Designing an antibody against the TGS domain of a threonine–tRNA ligase

How does an antibody grip a small surface where exposed backbone, charged side chains and nonpolar patches lie close together? Polar groups that give up water need new partners, while nonpolar groups need a close fit. That is the problem posed by the strands and loops of this target, the TGS domain of threonine–tRNA ligase from Mycobacterium avium. All structures and binding effects described here are computed, not measured.

Target sequence: MTVPATDSWPAPIRVPAGTTAAAAVRDAGLPGRGAPDAVVVVRDASGTLRDLSWVPDTDAEVVPVA

Starting antibody Fv: VH: DVQLVESGGGLVQPGGSRKLSCAASGFTFSDYAMHWVRQAPEKGLEWVAYISEGGSTTYYADTVKGRFTISRDNPKNTLFLQMTSLRSEDTAMYYCAREGGSGSSYNLALDVWGAGTTVTVSS VL: DIQLTQSPASLAVSLGQRVTISCRASESVSVSGLSFLQWYQQKPGQPPKLLIYAASNLESGVPARFSGSGSGTDFSLNIHPVEEDDIAMYFCQQSFKMPWTFGGGTKLEIK

Co-folded model of the target and the binder:
Amino acid sequence: MTVPATDSWPAPIRVPAGTTAAAAVRDAGLPGRGAPDAVVVVRDASGTLRDLSWVPDTDAEVVPVA
Amino acid sequence: DVQLVESGGGLVQPGGSRKLSCAASGFTFSDYAMHWVRQAPEKGLEWVAYISEGGSTTYYADTVKGRFTISRDNPKNTLFLQMTSLRSEDTAMYYCAREGGSGSSYNLALDVWGAGTTVTVSS
Amino acid sequence: DIQLTQSPASLAVSLGQRVTISCRASESVSVSGLSFLQWYQQKPGQPPKLLIYAASNLESGVPARFSGSGSGTDFSLNIHPVEEDDIAMYFCQQSFKMPWTFGGGTKLEIK
């Protein structure tokens, strides 16, 4: 279940180790590249911004930002 | 009339506690992440804490981690900073600040600030 | 933590001149062609006021004589022409990663 609209995006999206943030964003059903509101930047659990090409070494969670 | 008003500052002894409040008006408070930023007398700005729109995610500066707790009450349009184990280096003007908000897709800026409330930690 | 180094620490210029304030980040604050670097103005006795967000975007209501540029680690705030109302401290700030950090500030005075 997604978090209500009281946060900037639904609940954190899981990014399995060795996969891209892009794949996780797409699998979560969020607006893709080319859409006017497409996700292009996510924030990881440490509070660092990552682009969608990011591939974590261990299972991670991200929140879409921009 | 977007406005943030801090309160709860004052003189406190080292080791003491203080809870700051920030009353928000003129915008939908629950749509915005919120921050605390402080400024020691005649010094620069130091980011203190972050809380997400719904309150589920927080981050803290290392200088306050374990001692300060940021929280929010969205129905009451109020942001809080609970401070404990206060030290003289916590003496500062404390600002609440709103993240985002000018209609840009890059709303990771502090676009609205309160006037601040002063906390003075003195023995 | 990302350190932001501003230069100069202070300067005094004549009305109508151009001012350039530099902000250098200890690591990149840019990703996906976006730069997470802001500029704020602070006048004595007032809170900071947002001038520029995302390196180069002018906040609503800020005069066009303010502009920002840069990417990666090197950023600049430009003021031209300088007016008396611009006497203030100026701070850069990054929102690329937690903890968010500010530059040490630049004091602008009019001669």
């Amino acid at each position: 279940m997604t978090v209500p609209a009281t946060d900037s995006w639904p609940a954190p999206i899981r990014v399995p180790a060795g996969t891209t943030a892009a794949a996780a964003v797409r699998d979560a059903g969020l607006p893709g590249r080319g859409a006017p509101d497409a996700v292009v930047v996510v924030r990881d659990a440490s509070g660092t911004l990552r682009d969608l090409s990011w591939v974590p070494d261990t299972d991670a969670e991200v929140v879409p930002v921009a | 009339d977007v406005q943030l008003v801090e309160s709860g500052g004052g003189l406190v002894q080292p080791g003491g506690s203080r809870k700051l409040s920030c009353a928000a008006s003129g915008f939908t408070f629950s749509d915005y992440a919120m921050h605390w930023v402080r400024q020691a007398p005649e010094k620069g700005l130091e980011w203190v804490a972050y809380i997400s729109e719904g309150g589920s995610t927080t981050y803290y500066a290392d200088t306050v981690k374990g001692r300060f707790t940021i929280s929010r009450d969205n129905p009451k349009n109020t942001l809080f900073l609970q401070m404990t184990s206060l030290r003289s280096e916590d003496t500062a003007m404390y600002y609440c600040a709103r993240e985002g908000g000018s209609g840009s897709s890059y709303n990771l800026a502090l676009d609205v600030w309160g006037a601040g409330t002063t906390v003075t930690v003195s023995s | 933590d990302i350190q932001l180094t501003q230069s100069p620490a202070s300067l005094a210029v004549s009305l109508g001149q151009r001012v350039t304030i530099s902000c250098r980040a200890s690591e990149s604050v840019s990703v996906s062609g976006l730069s997470f670097l802001q500029w704020y103005q602070q006048k004595p006795g007032q809170p900071p006021k947002l001038l520029i967000y995302a390196a180069s975007n002018l906040e609503s209501g800020v005069p066009a004589r303010f502009s920002g540029s840069g990417s990666g680690t090197d950023f600049s705030l430009n003021i031209h022409p300088v007016e008396e109302d611009d006497i203030a401290m100026y701070f850069c700030q990054q929102s690329f990663k937690m903890p968010w950090t500010f530059g040490g500030g630049t004091k602008l005075e009019i001669k």

Numbering runs sequentially along each chain, with no antibody numbering scheme. Antibody residues are marked heavy or light. Each variant is made from, and compared with, the incumbent, the best design so far.

In the starting model, heavy Y59 hydrogen-bonds to the backbone of target D44, A45 and G47. Light F96 and M98 pair backbone to backbone with target L49 and G47. Heavy L108 and light F36 also rest against target L49.

What happens with heavy E53→Y and G54→L in CDR-H2, together with light M98→L in CDR-L3? The combination is computed to be unfavorable. The original heavy residues only graze target D7, while light M98 lies against target G47 and bonds to its backbone. The variant cannot be placed reliably on the target, so the added bulk is only a suspect.

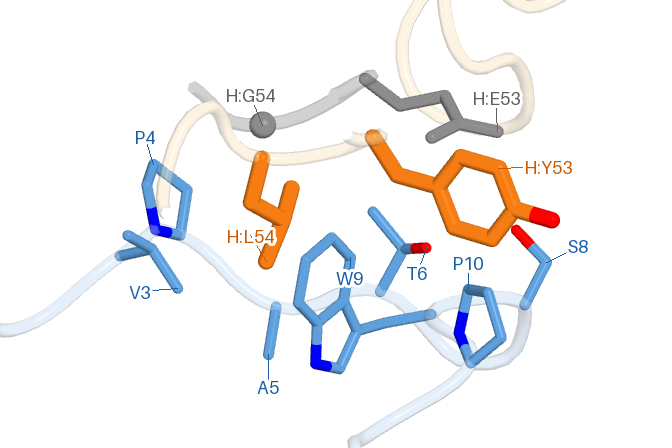
Heavy E53→Y and G54→L near target S8, W9 and P10, with old side chains gray, new ones orange and target residues blue. Dashes in these pictures mark polar contacts in a single prediction; some don't hold up in repeat predictions, and the text doesn't count them.

How does heavy Y106→V in CDR-H3 fare? The calculation favors it, and it becomes the incumbent. Tyrosine has no consistent partner, and valine just reaches target A66. That small contact explains little, though a compact nonpolar group may fit better here than a large ring.

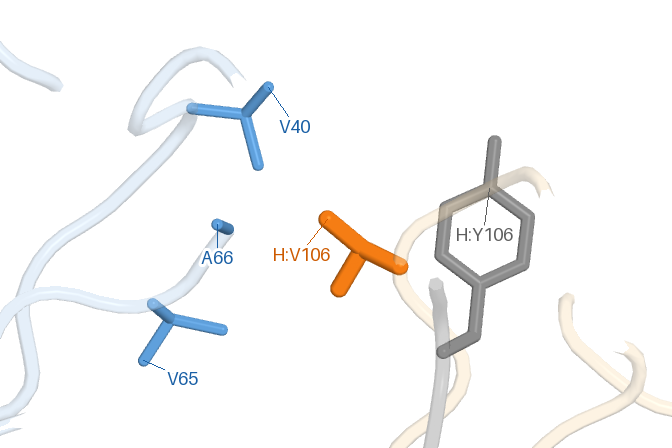
Heavy Y106→V beside target V40, V65 and A66.

What about light S32→Y in CDR-L1? It is strongly disfavored by the calculation. Serine hydrogen-bonds to target D51 in the incumbent, whereas tyrosine lies against target R33 and D51 without that bond. The ring probably holds its hydroxyl too far out to replace serine's.

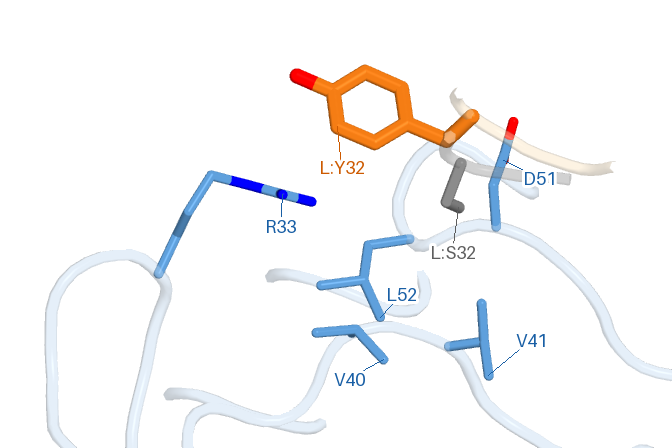
Light S32→Y among target R33, V40 and D51.

What do heavy S52→K and E53→Q do in CDR-H2? The pair is computed to be favorable and is carried forward. Serine has no regular contact, but lysine bonds to the backbone of target S8 and P10 and lies along target W9 and V63. Glutamine settles against target W9 and P10, where glutamate only brushed the proline. Heavy G54 gains backbone pairing with target W9, and heavy G55 and S56 with target D7. Longer reach and a more positive charge may suit this aspartate-bearing loop, but the substitutions share the credit.

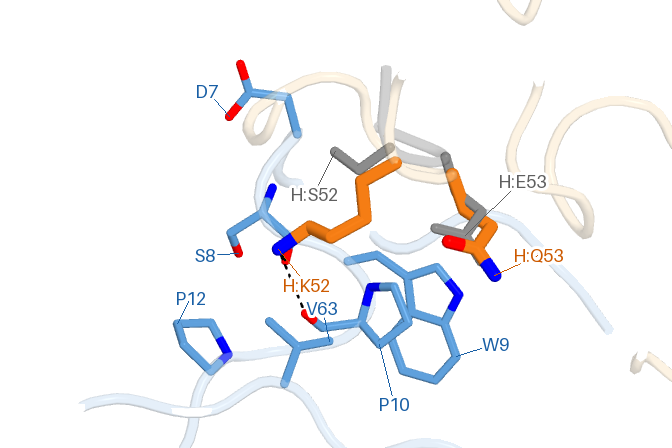
Heavy S52→K and E53→Q along target D7, S8, W9, P10 and V63.

How do heavy K52→L, heavy S102→T and light K97→T perform together? The calculation disfavors them. Leucine retains only the contact with target V63, and heavy Q53 and G54 lose their hold on the target loop. Heavy 102, in CDR-H3, has no steady partner either way. Light T97, in CDR-L3, adds a hydrogen bond to target T48. The loosened loop is a plausible cause, though not an isolated one.

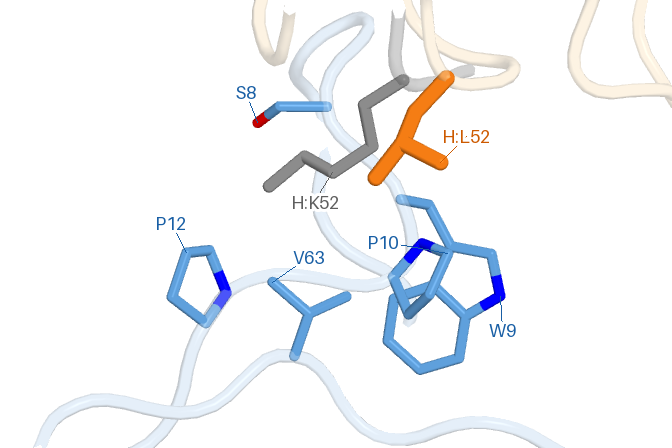
Heavy K52→L near target W9, P10 and V63.

What does light K97→T do alone? It is computed to be roughly neutral, so the incumbent stays. Both residues touch target T48, and threonine also hydrogen-bonds to it. The new bond may merely replace one with water.

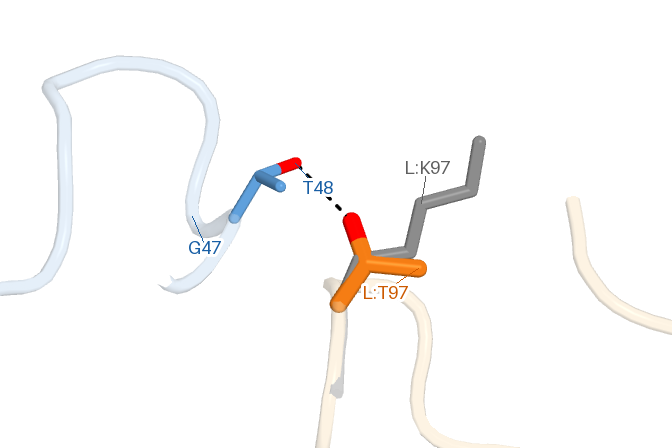
Light K97→T beside target G47 and T48.

And heavy K52→L with light K97→T? The calculation finds little difference, and neither is kept. Threonine again bonds to target T48. Leucine touches target V63 but gives up lysine's hydrogen bonds, and heavy 54–56 lose their backbone pairing. The contacts do not explain why these losses cost so little.

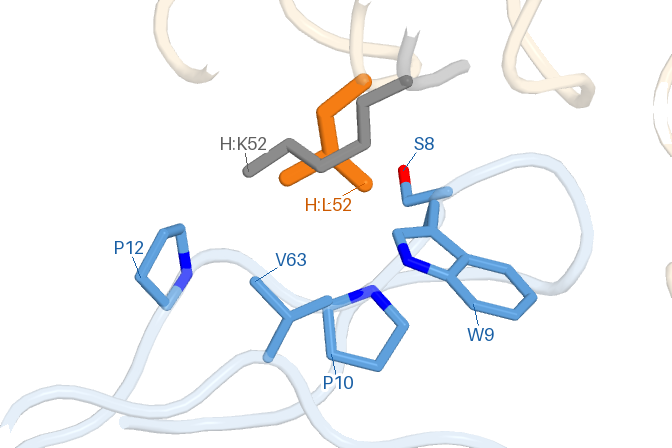
Heavy K52→L with target S8, P10 and V63.

What follows from heavy D31→N in CDR-H1 plus heavy G54→E? This variant is computed to be unfavorable. Asparagine skims target W9, where aspartate had no stable contact. Glutamate also skims it, losing glycine's backbone bond. The antibody shifts, and heavy K52 loses contacts with target S8, W9 and P10. The loop may need glycine's flexibility, although asparagine could contribute to the loss.

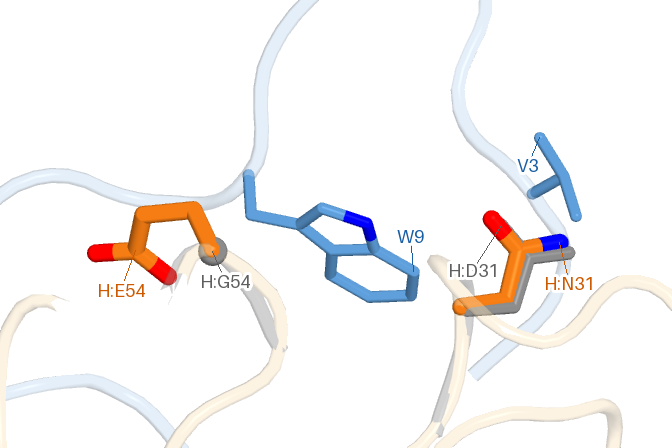
Heavy G54→E and D31→N near target V3 and W9, with the old antibody laid onto the new pose.

How does the trio of heavy S56→R, heavy E99→Y and light S32→H compare? It is strongly disfavored by the calculation. In the incumbent, heavy S56 bonds to the backbone of target D7, heavy E99 in CDR-H3 grazes target R43, and light S32 sits loosely by target V40 and D51. All grow larger, which might crowd the interface, but no dependable binding geometry emerges to show it.

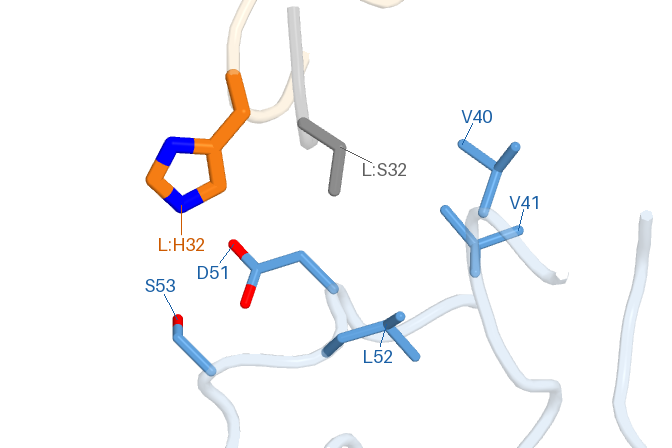
Light S32→H near target V40, V41 and D51, with the variant laid onto the earlier design's pose.

What of heavy Y59→R in CDR-H2 with heavy V106→L and L108→T in CDR-H3? These are computed to be highly unfavorable. They replace the tyrosine bonded to the target's D44–G47 turn, a valine now against target V40 and A66, and a leucine against target L49 and V65. The variant's placement is uncertain, so blame cannot be divided.

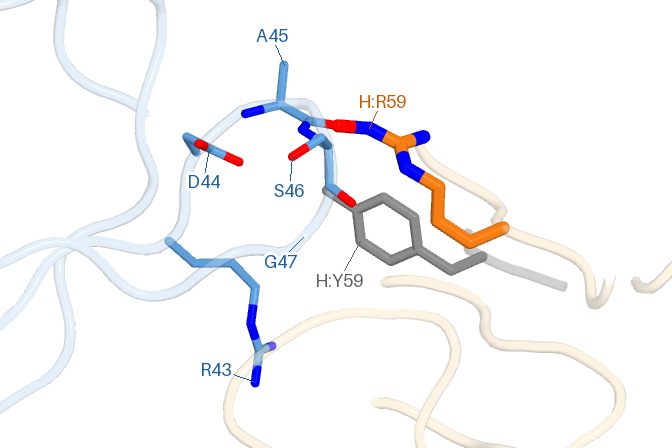
Heavy Y59→R at the target segment from R43 to G47.

What is the effect of heavy S56→N with heavy Y59→E? The calculation disfavors it by a wide margin. Asparagine loses serine's bonds to target D7, and glutamate trades tyrosine's hold on the turn for a glancing contact with target S46. The antibody moves, and heavy K52 and Q53 lose contacts too. Both ends of the CDR-H2 grip appear weakened.

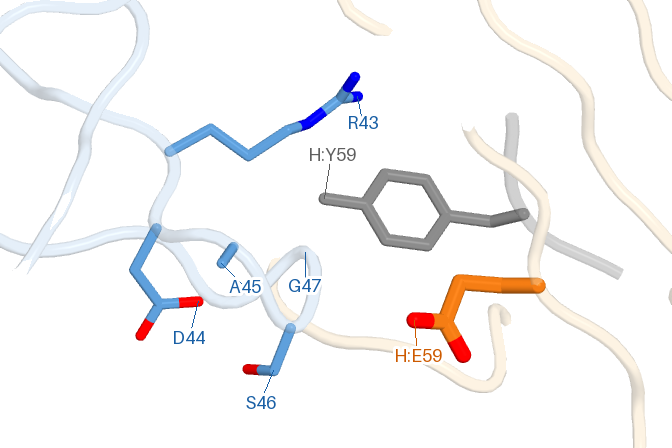
Heavy Y59→E near target D44, A45, S46 and G47.

How does heavy K52→L fare by itself? It is computed to be unfavorable. Leucine touches target P10 and V63, and heavy S30 gains contact with target W9, but lysine's bonds to the target backbone vanish. Those bonds probably help, though modestly, since the pairing with light K97→T was about neutral.

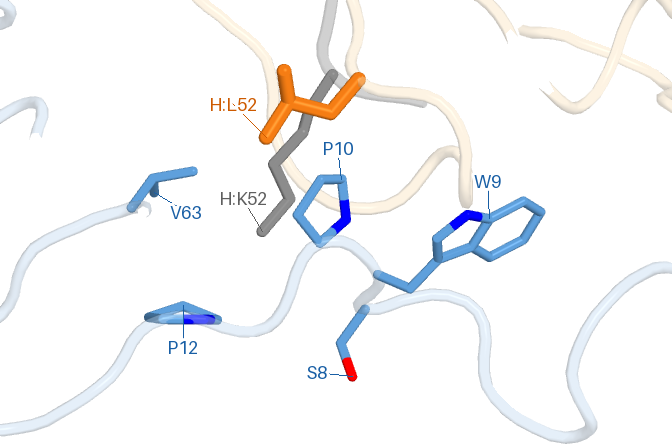
Heavy K52→L beside target W9, P10 and V63.

What does heavy Y59→M do? The calculation strongly disfavors it. Methionine still lies against target S46 and G47 but loses the hydrogen bonds to target D44, A45 and G47. Heavy G55 also lets go of target D7. This single substitution suggests that nonpolar bulk cannot replace a rigid ring carrying a hydroxyl to exposed backbone.

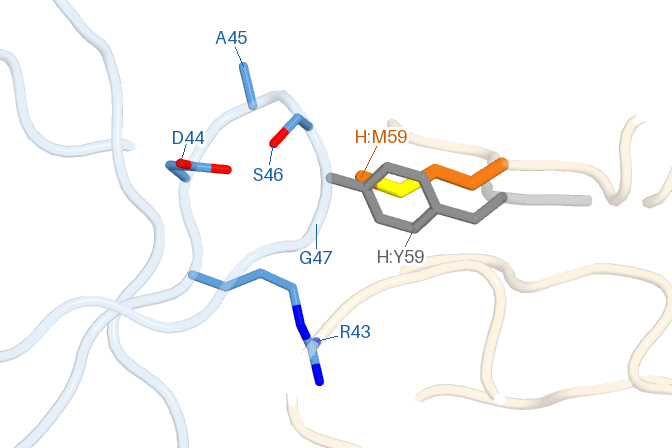
Heavy Y59→M at target D44, A45, S46 and G47.

What happens when heavy Q53→N shortens the side chain by one carbon? The result is computed to be unfavorable. Asparagine keeps target W9 but loses target P10, and neighboring heavy K52 and G54 lose bonds to the same loop. Glutamine's length apparently helps seat the whole segment.

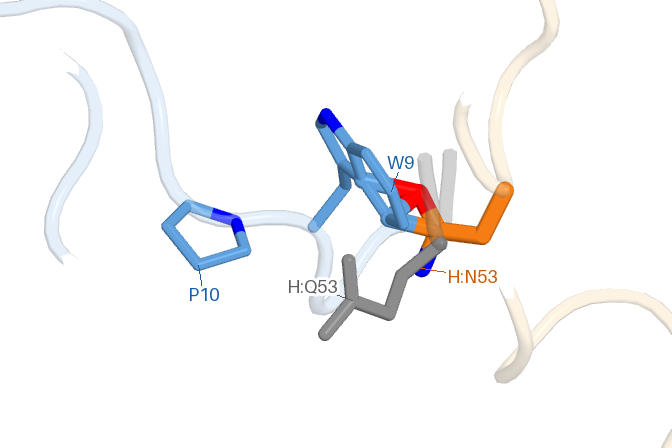
Heavy Q53→N beside target W9 and P10.

How do heavy T57→V, heavy G101→K and light K97→T work together? They are favored by the calculation and form the new incumbent. Valine in CDR-H2 lightly meets target V63, where threonine had no steady contact. Heavy 101 in CDR-H3 has no steady partner before or after, and light T97 bonds to target T48. Heavy G55 and S56 lose backbone pairing with target D7, while heavy K52 leaves target W9 and now forms a salt bridge with target D7. Light K97→T was neutral alone, which points toward the heavy substitutions or the combination, but the contacts do not settle the cause.

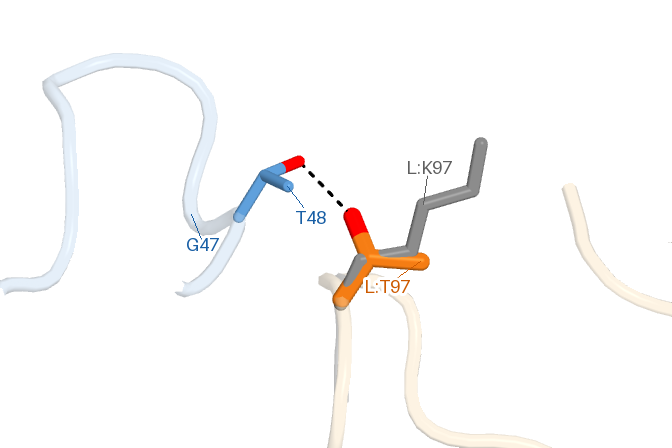
Light K97→T next to target G47 and T48.

What comes of heavy K52→L with light W100→L in CDR-L3? The pair is computed to be very unfavorable. Leucine cannot form lysine's salt bridge, and the variant has no trustworthy modelled position. Light W100 only grazes target R43, but this loss exceeds those of the other heavy K52→L variants, so the tryptophan may support the antibody's own structure.

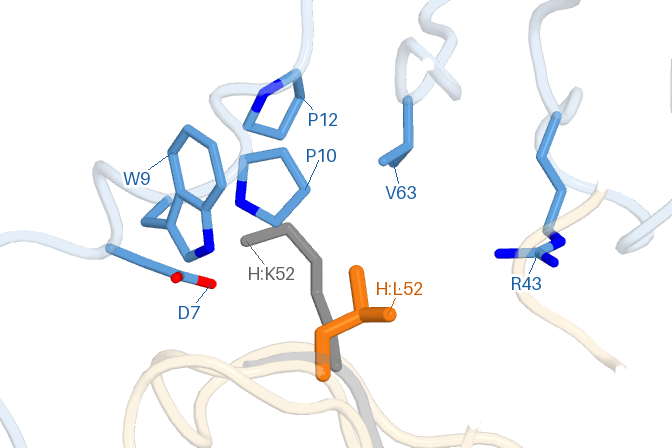
Heavy K52→L near target D7, P10 and V63, with the variant laid onto the earlier design's pose.

And heavy K52→L with light L34→N in CDR-L1? The calculation rates this about level with the incumbent, which stays. Heavy L52 keeps target P10 and V63 but loses the salt bridge and backbone bond. Light 34 brushes target V40 either way. New contacts of heavy V57 with target P12, and light M98 with target R43, may compensate.

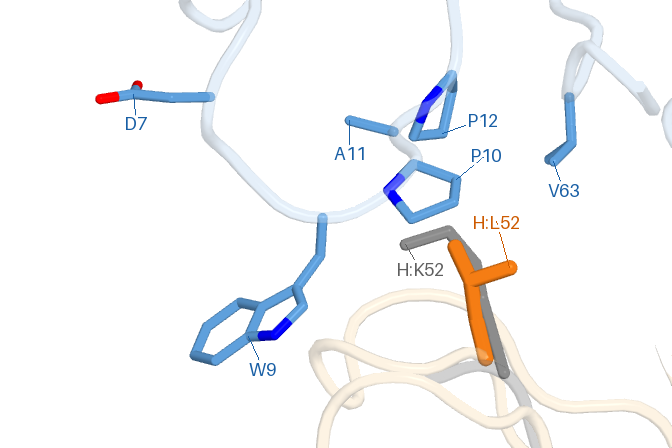
Heavy K52→L among target D7, P10, P12 and V63.

How does heavy Q53→L fare? The calculation disfavors it. Leucine lies against target S8 instead of target P10, and heavy K52 also loses its close fit to that proline. Together with the asparagine result, this suggests that glutamine's longer, amide-tipped shape suits the position.

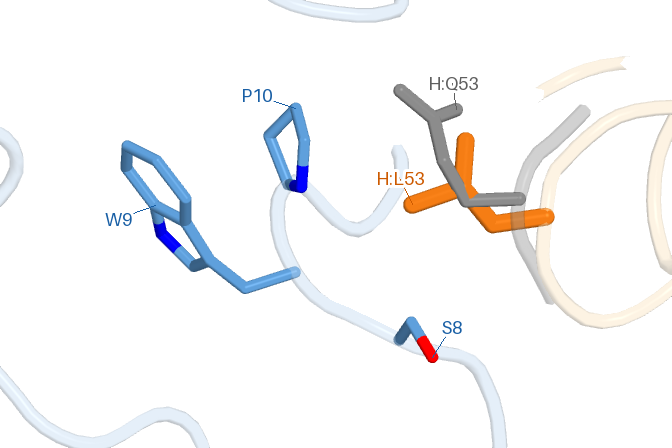
Heavy Q53→L near target S8, W9 and P10.

The best design carries heavy S52→K, E53→Q, T57→V, G101→K and Y106→V, plus light K97→T. It is computed to be far more favorable than the start, and its interface is predicted with confidence.

Final antibody Fv: VH: DVQLVESGGGLVQPGGSRKLSCAASGFTFSDYAMHWVRQAPEKGLEWVAYIKQGGSVTYYADTVKGRFTISRDNPKNTLFLQMTSLRSEDTAMYYCAREGKSGSSVNLALDVWGAGTTVTVSS VL: DIQLTQSPASLAVSLGQRVTISCRASESVSVSGLSFLQWYQQKPGQPPKLLIYAASNLESGVPARFSGSGSGTDFSLNIHPVEEDDIAMYFCQQSFTMPWTFGGGTKLEIK

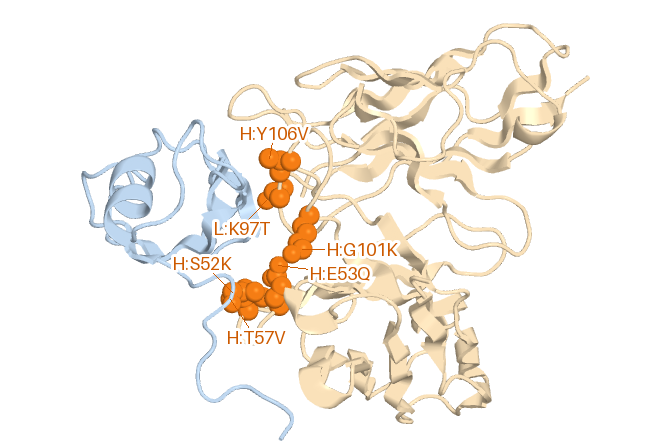
The whole final complex, with the target pale blue, the antibody pale orange and side chains that differ from the start as orange spheres.

The predictions favor a binder that satisfies the target's exposed backbone. Heavy 59 calls for tyrosine against the target's D44–G47 turn. Along target D7–P10, the preferred arrangement is glutamine at heavy 53 and lysine at heavy 52, although leucine at 52 is tolerated in some combinations. Small heavy G54 and S56 seem worth keeping, but were changed only alongside other residues.

Elsewhere the models favor compact valine at heavy 106 by target V40, and serine at light 32 by target D51. Light 97 accepts lysine or threonine. Heavy L108 and light F36 and F96 cover target L49, light F96 and M98 supply backbone pairing, and heavy Y50 bonds to target R43, though none of these is tested alone. The predictions argue against rings at light 32, asparagine or leucine at heavy 53 and, most strongly, giving up the tyrosine at heavy 59.